# A minibinder against a prepilin peptidase

The target is a protein annotated as leader peptidase (prepilin peptidase) / N-methyltransferase from Candidatus Planktophila lacus; the sequence used may be one domain of it. The site spans helices and adjoining loops, where several arginines and lysines accompany a few hydrophobic side chains.

Target sequence: MSQITPATAFTQPTTATISARIRAQRKARSLTLQDIERLSNGRIKAVVMGSYERGSRAISLARTIEIANLFTIPLSELIEESKNPERGSNDQLIFDLRKLREISLAVTGNEISKINAFVSAICARRRDWNGEILTLRSGDLDTLTLVLSAPRAAVQELLERFQLVIKVPEI

Starting minibinder, 82 residues: GVYYDSDYNEYVYEGYDENGERFIFAIMLDENNNVQTDYRDRSATVPFSSYDEAERFALRLVRILERGDVDAALREVIRALQ

Backbone model:
């Protein structure tokens, strides 16, 4: 009986997601880590901020609030539930071919080899070898789940972990 | 191993402890001739009178970490704060 897992859990942000959001806010403002230290009046050392962004240092709720205040954003911008990929716009996921090439040269792995074969087949069919990006539809993602023999969430996590998907900013 | 991030003037050591758990030891040269370190939620700021002195200290820590001797790197930081 204790083996049953609820099917309808919230999608909480991971530590990596929160770290990435913090970095994105800093980068969006063209601030250096040392600028953060100055703006915080020394309360957040530059090296510590770097550790938060890398996810190598645990961050407290109080410190997360302080960082949100530094950026003049509501706390929810850093900690809100991880949004599902926009369901109506999932048809236009953008795959970073340059990053895939870099990872393929640096890492040997069964999943990376399968992703390479998948991408190569699509690029060959489209004859788009000059592009640095590949737009994926929802059906292409479903096909990739079959190629990797993994659930959709695991495939999305893998793609995010290797930074293989580019998010197009909404206007 | 240790890598250098020139955008932040920072050396980052990635290592594994006795239990196989990954850890990061960060060494940053800041704008005020300090060496800032961060390791397992312990940070330190070691001041120097010149950039050259700070850089020599940072590189000494890097060499110790390249040997895998995190405890020795920590002892050097503690000694420098005395």
């Amino acid at each position: 009986m204790s083996q049953i897992t609820p099917a309808t859990a919230f999608t909480q942000p991971t530590t990596a997601t929160i770290s990435a959001r913090i970095r994105a806010q800093r980068k969006a403002r063209s601030l250096t880590l040392q600028d953060i230290e100055r703006l915080s009046n020394g309360r957040i050392k530059a090296v510590v901020m770097g550790s938060y962004e890398r996810g190598s240092r645990a961050i407290s709720l109080a410190r997360t609030i302080e960082i949100a205040n530094l950026f003049t954003i509501p706390l929810s911008e850093l900690i809100e539930e991880s949004k599902n990929p926009e369901r109506g716009s999932n048809d236009q996921l953008i795959f970073d071919l340059r990053k895939l090439r870099e990872i393929s040269l640096a890492v040997t792995g069964n999943e990376i080899s399968k992703i390479n074969a998948f991408v190569s087949a699509i690029c060959a069919r489209r004859r788009d070898w000059n592009g640095e990006i590949l737009t994926l539809r929802s059906g292409d993602l479903d096909t990739l789940t079959l190629v990797l023999s993994a659930p959709r969430a695991a495939v999305q996590e893998l793609l995010e972990r290797f930074q293989l998907v580019i998010k197009v900013p909404e206007i | 191993g240790v890598y250098y991030d020139s955008d932040y003037n920072e050396y980052v050591y990635e290592g594994y402890d006795e239990n196989g758990e990954r850890f990061i030891f960060a060494i940053m040269l800041d704008e005020n001739n300090n060496v800032q370190t961060d390791y397992r939620d312990r940070s330190a700021t070691v001041p120097f009178s010149s950039y050259d002195e700070a850089e020599r200290f940072a590189l000494r820590l890097v060499r110790i970490l390249e040997r895998g001797d995190v405890d020795a790197a920590l002892r050097e930081v503690i000694r420098a704060l005395q």

All structures and binding effects here are computed, and only experiments could confirm them. Each design mutates the parent, meaning the best binder so far. Target residues are always marked as such; all others belong to the binder.

## The turn into strand 5

What does the loop mutation D41T do? The design ranks about level with the parent. D41 rests against target R57 and makes a backbone hydrogen bond to it, whereas threonine only grazes it. E31 also loses its salt bridge to target R38, while S43 and T45 pick up contacts with target K45. These shifts may offset one another, and D41 stays.

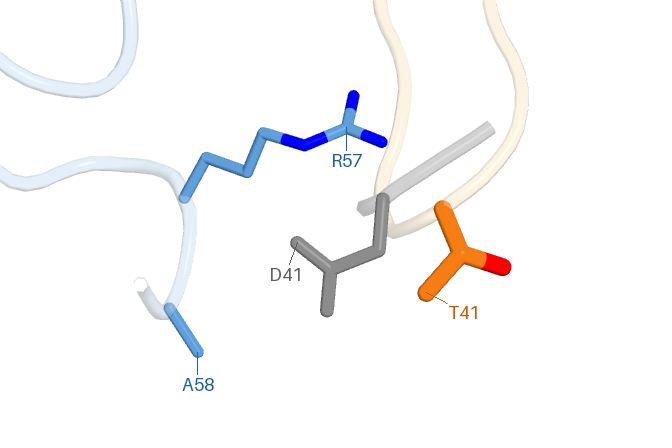
D41T beside target R57 and A58, with the old side chain gray, the new one orange and target residues blue. These views use one predicted model apiece and draw its polar contacts as dashes; the discussion ignores those that don't recur across predictions.

Does S43T, on strand 5, make a difference? Predicted affinity is essentially unchanged. Serine lies at the fringe of target V48 and R57, and threonine, with its extra methyl group, settles against the valine. Meanwhile, the E31 salt bridge and the packing of D41 against target R57 disappear. The mutation is not kept.

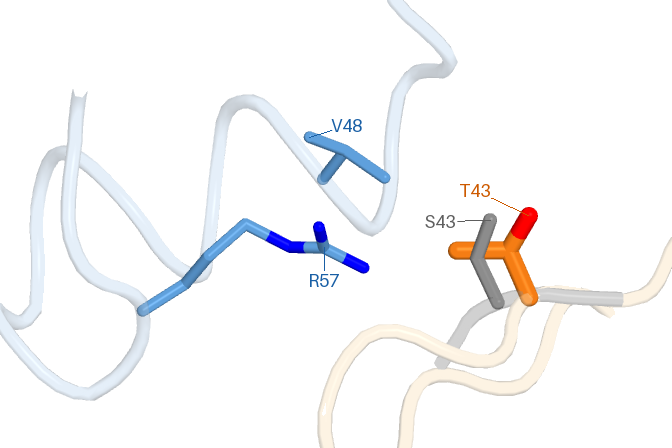
S43T with target V48 and R57.

## The sheet face and its flanking loops

How do I24E and L29M on strand 3 fare with T45I on strand 5? Together they bring a predicted gain. I24 simply lies against target S56; glutamate keeps that contact, adds a hydrogen bond to the serine and forms a salt bridge with target R54. I45 packs against target K45, which threonine hardly reaches, while residue 29 remains marginal. An acid plausibly suits this polar, positive surface better than I24 does, although no single mutation can take the credit. All three enter the new parent.

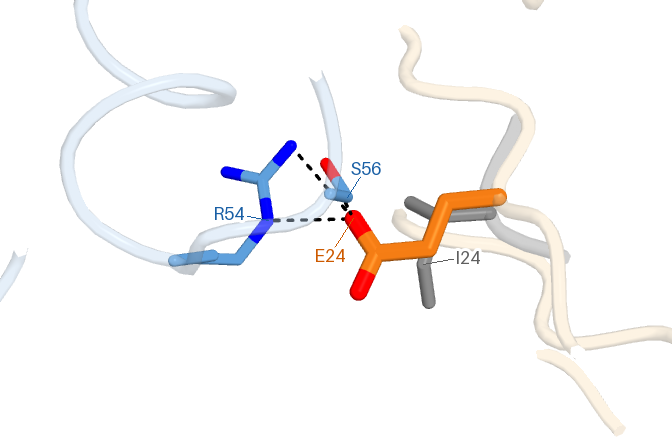
I24E with target R54 and S56.

What happens when strand 3 takes A26M, M28Q and D30E? The design ranks far worse, and no reliable binding arrangement emerges. In the parent, which stays, A26 sits just off target V47, S51 and R54, M28 covers target A46 and V47, and D30 leans on target Q34. Crowding at position 26 or an amide on the hydrophobic patch could be responsible.

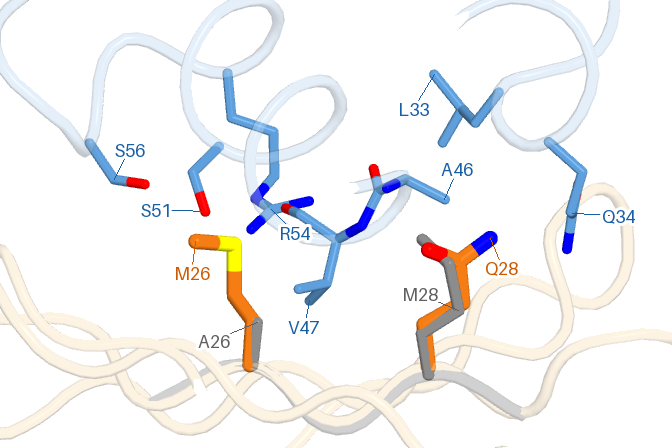
M28Q and A26M laid onto the parent's pose, near target A46, V47, S51 and R54.

What comes of E10W on strand 2 with the loop mutation R40Y? Predicted affinity is lower. Tryptophan gives up the salt bridge to target R54 and spreads over target L33, V47, G50 and R54. Residue 40 retains its backbone hydrogen bond to target R57. The wider packing apparently fails to offset other costs, and both mutations are dropped.

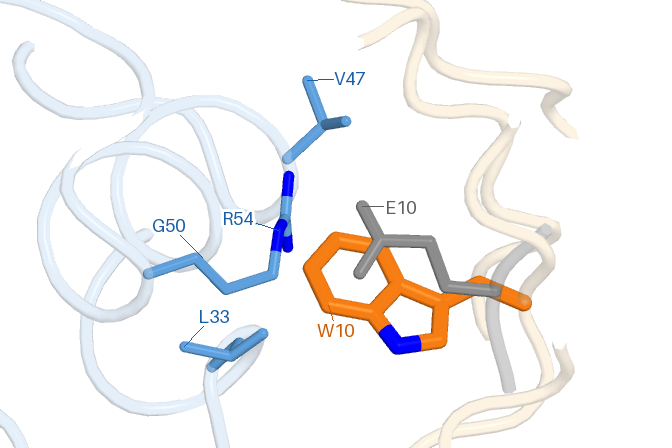
E10W among target L33, V47, G50 and R54.

How does the binder respond to D7Q in a loop, E24L on strand 3 and D38Q on strand 4? The predicted loss is large, with the binder's placement uncertain. In the parent, D7 pairs with target R23 and K27, E24 with target R54, and D38 with target R57. Neutralizing them together probably removes much of the attraction to this basic site. The acids stay.

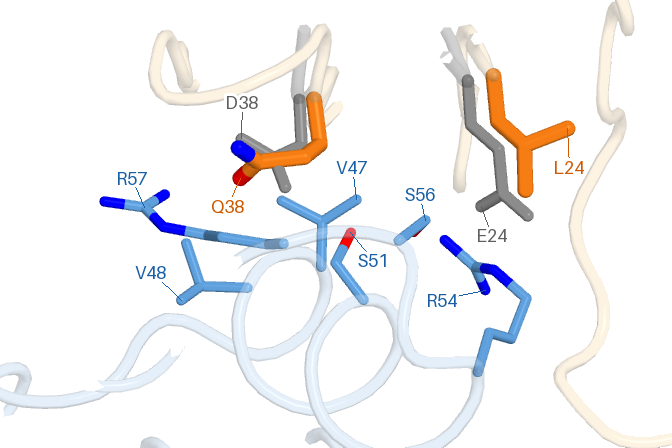
D38Q and E24L near target S51, R54, S56 and R57.

Where do the loop mutations Y8K and R40Q, plus R42H on strand 5, leave the design? It ranks about the same. Lysine still touches target L33, but loses tyrosine's hydrogen bond to target E53 and brings positive charge near target R23, R26 and R54. Q40 preserves the backbone bond, and residue 42 is peripheral either way. The contacts do not explain this tolerance. The parent is retained.

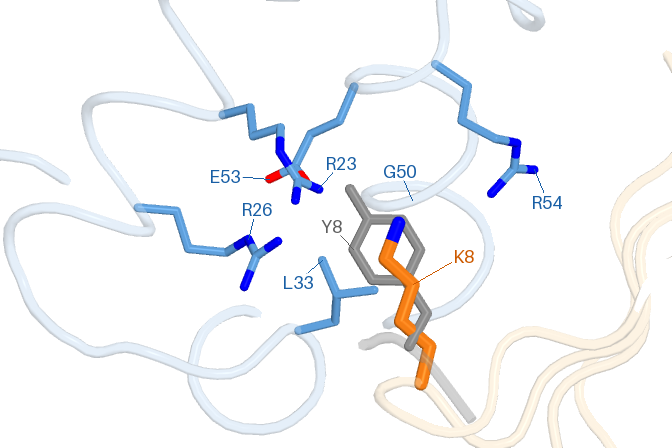
Y8K with target R23, R26, L33, E53 and R54.

What does T37I alone do on strand 4? It ranks far worse and yields no dependable complex. T37 only skims target V47, so direct contacts offer little explanation. An effect on the binder's own structure is possible but unproven. Threonine stays.

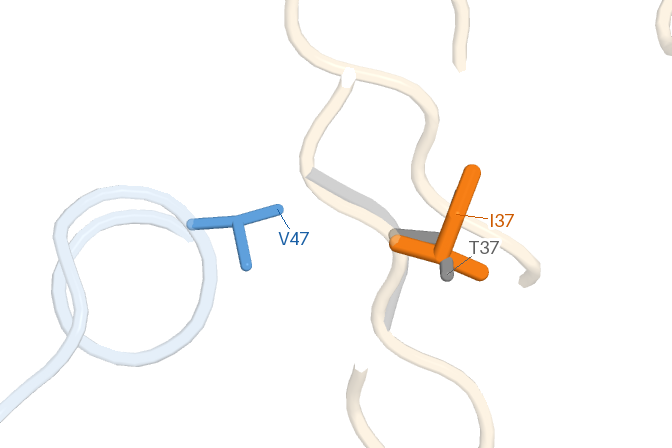
T37I beside target V47.

How do the loop mutations D7W and D41W perform? The result is a predicted loss. W7 lies against target K27 but cannot make aspartate's salt bridges to target R23 and K27. Residue 41 scarcely reaches target R57 before or after, making the lost charge at position 7 the likelier cause. Neither is kept.

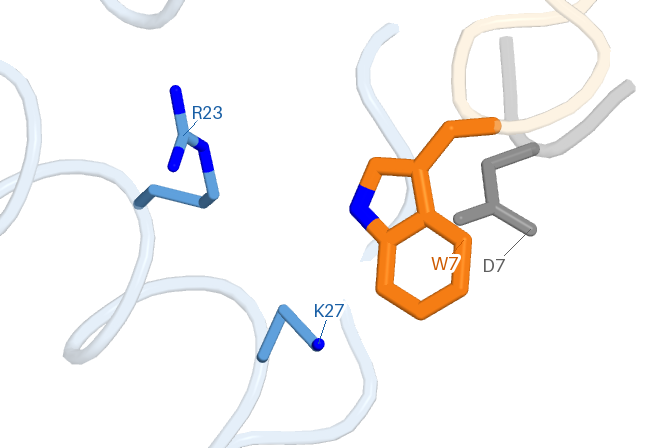
D7W with target R23 and K27.

What follows from M29E on strand 3, D38L on strand 4 and R40L in the next loop? Predicted affinity is far lower, and the binder cannot be placed with confidence. M29 is marginal and R40 binds through its backbone, so suspicion falls on D38L. Leucine can reproduce neither aspartate's hydrogen bond to target S51 nor its salt bridge to target R57. The parent stands.

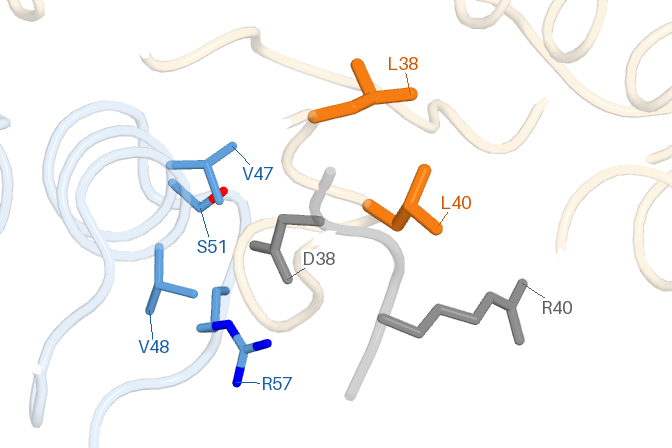
D38L and R40L laid onto the parent's pose, near target V47, V48, S51 and R57.

And D30L, Q36Y and D38V, across strands 3 and 4? This design ranks far worse, without a trustworthy bound structure. Besides changing the contact with target Q34 and removing the D38 carboxylate, it replaces the Q36 amide, which hydrogen-bonds to target E37 and the backbone of target A46 and V47. Tyrosine probably cannot match that geometry, though its share is unknown. All three are discarded.

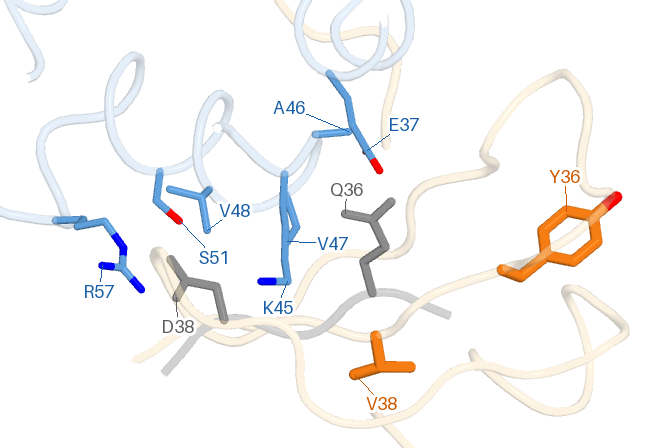
Q36Y and D38V laid onto the parent's pose, near target E37, A46, V47, S51 and R57.

## Strand 2 and the rest of the sheet

What is the effect of V12L on strand 2 with the reversion I45T? Predicted affinity is higher. The longer leucine packs against target R54, which valine hardly meets, while Y8 gains packing with target E53 and M28 with target L33. Residues 43 and 45 largely let go of target K45, suggesting that this lysine is dispensable. Both mutations carry forward.

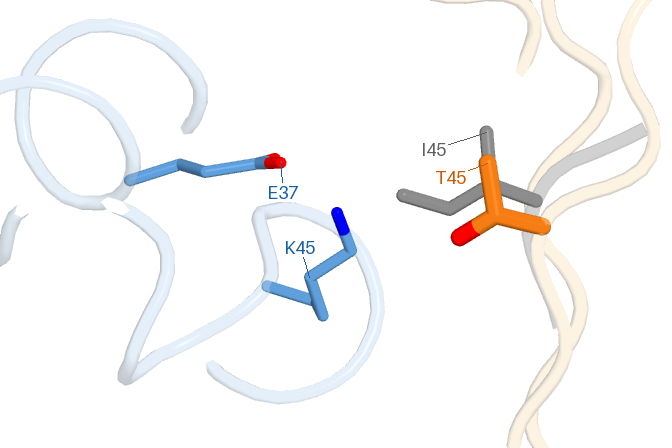
I45T with target E37 and K45.

How does D38Y fare by itself? It brings a large predicted loss. The ring touches target V47, V48, S51 and R57, but the hydrogen bond to the serine and the salt bridge to the arginine are gone. This single mutation supports the inference that a small acid matters here, consistent with the designs containing glutamine, leucine or valine. D38 remains.

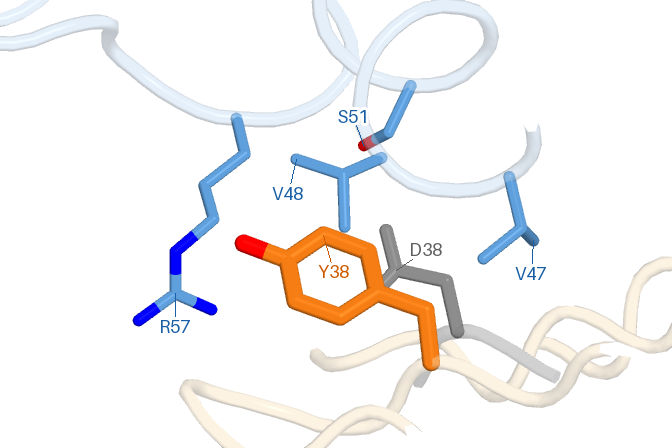
D38Y among target V47, V48, S51 and R57.

What about E10M alone? The design ranks better and becomes the parent. Methionine trades the salt bridge with target R54 for hydrophobic contact with target V47, and Y8 gains packing against target R23. A slim, flexible chain may fit here better than glutamate or bulky tryptophan, although tryptophan appears only alongside R40Y in an earlier parent.

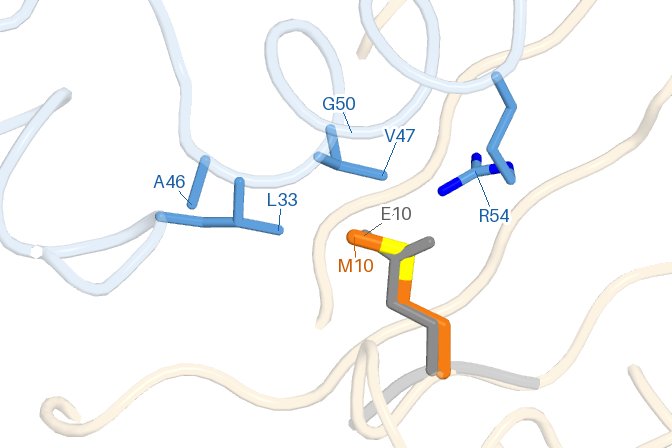
E10M near target L33, V47 and R54.

Do the loop mutation E31D and T37I together shift the ranking? There is no appreciable change. D31 keeps glutamate's contacts with target Q34 and adds a hydrogen bond, while I37 stays at the edge of target V47. The earlier loss with T37I may therefore depend on context or reflect an unsteady prediction. Neither mutation is adopted.

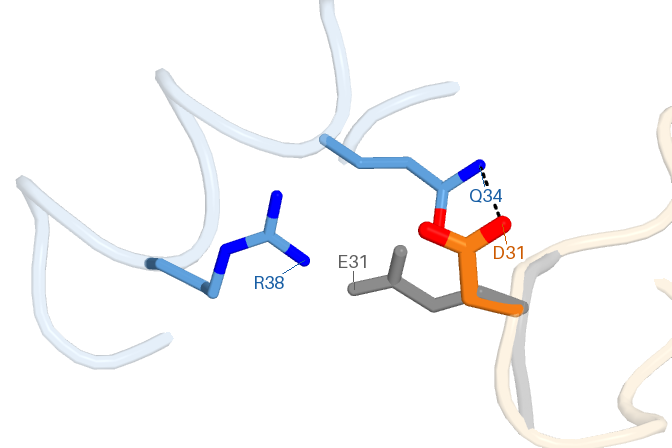
E31D with target Q34 and R38.

What do M10T, M28K and S43Y do on strands 2, 3 and 5? The design ranks worse. The short threonine loses contact with target V47, and lysine brings a charge to the hydrophobic patch of target L33, A46 and V47. Either could outweigh the new packing of Y43 against target K45 and V48. The parent is kept.

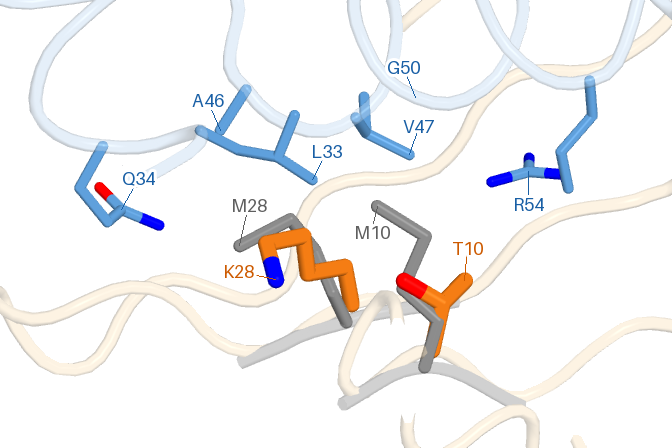
M28K and M10T near target L33, Q34, A46 and V47.

## The whole interface

The best design is the one made by E10M. It carries E10M, V12L, I24E and L29M, ranks far better than the start and has a confidently predicted interface.

Final sequence: GVYYDSDYNMYLYEGYDENGERFEFAIMMDENNNVQTDYRDRSATVPFSSYDEAERFALRLVRILERGDVDAALREVIRALQ

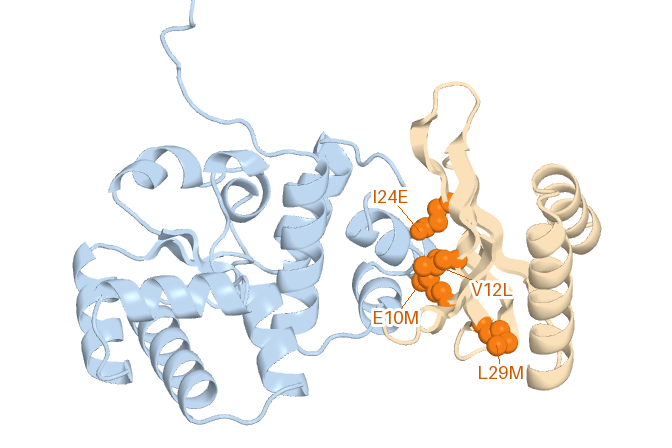
The final complex, with the target pale blue, the binder pale orange and side chains that differ from the start as orange spheres.

The predictions favor acids facing the target's basic residues. The clearest case is D38, at target S51 and R57. E24 at target R54 and S56, and D7 at target R23 and K27, have support only from combined mutations.

They also favor medium-sized hydrophobic side chains: M10 and M28 around target V47, and L12 against target R54. The Q36 amide, the Y8 ring and hydroxyl, and backbone bonds from E31 and D41 complete the modelled interface, though the last three positions tolerate some substitution.

Designs tend to rank worse when they neutralize the acids at 7, 24 or 38, put polar side chains at 28, or trade salt bridges for large aromatic rings. Extra packing near target K45 and V48 shows no clear predicted benefit.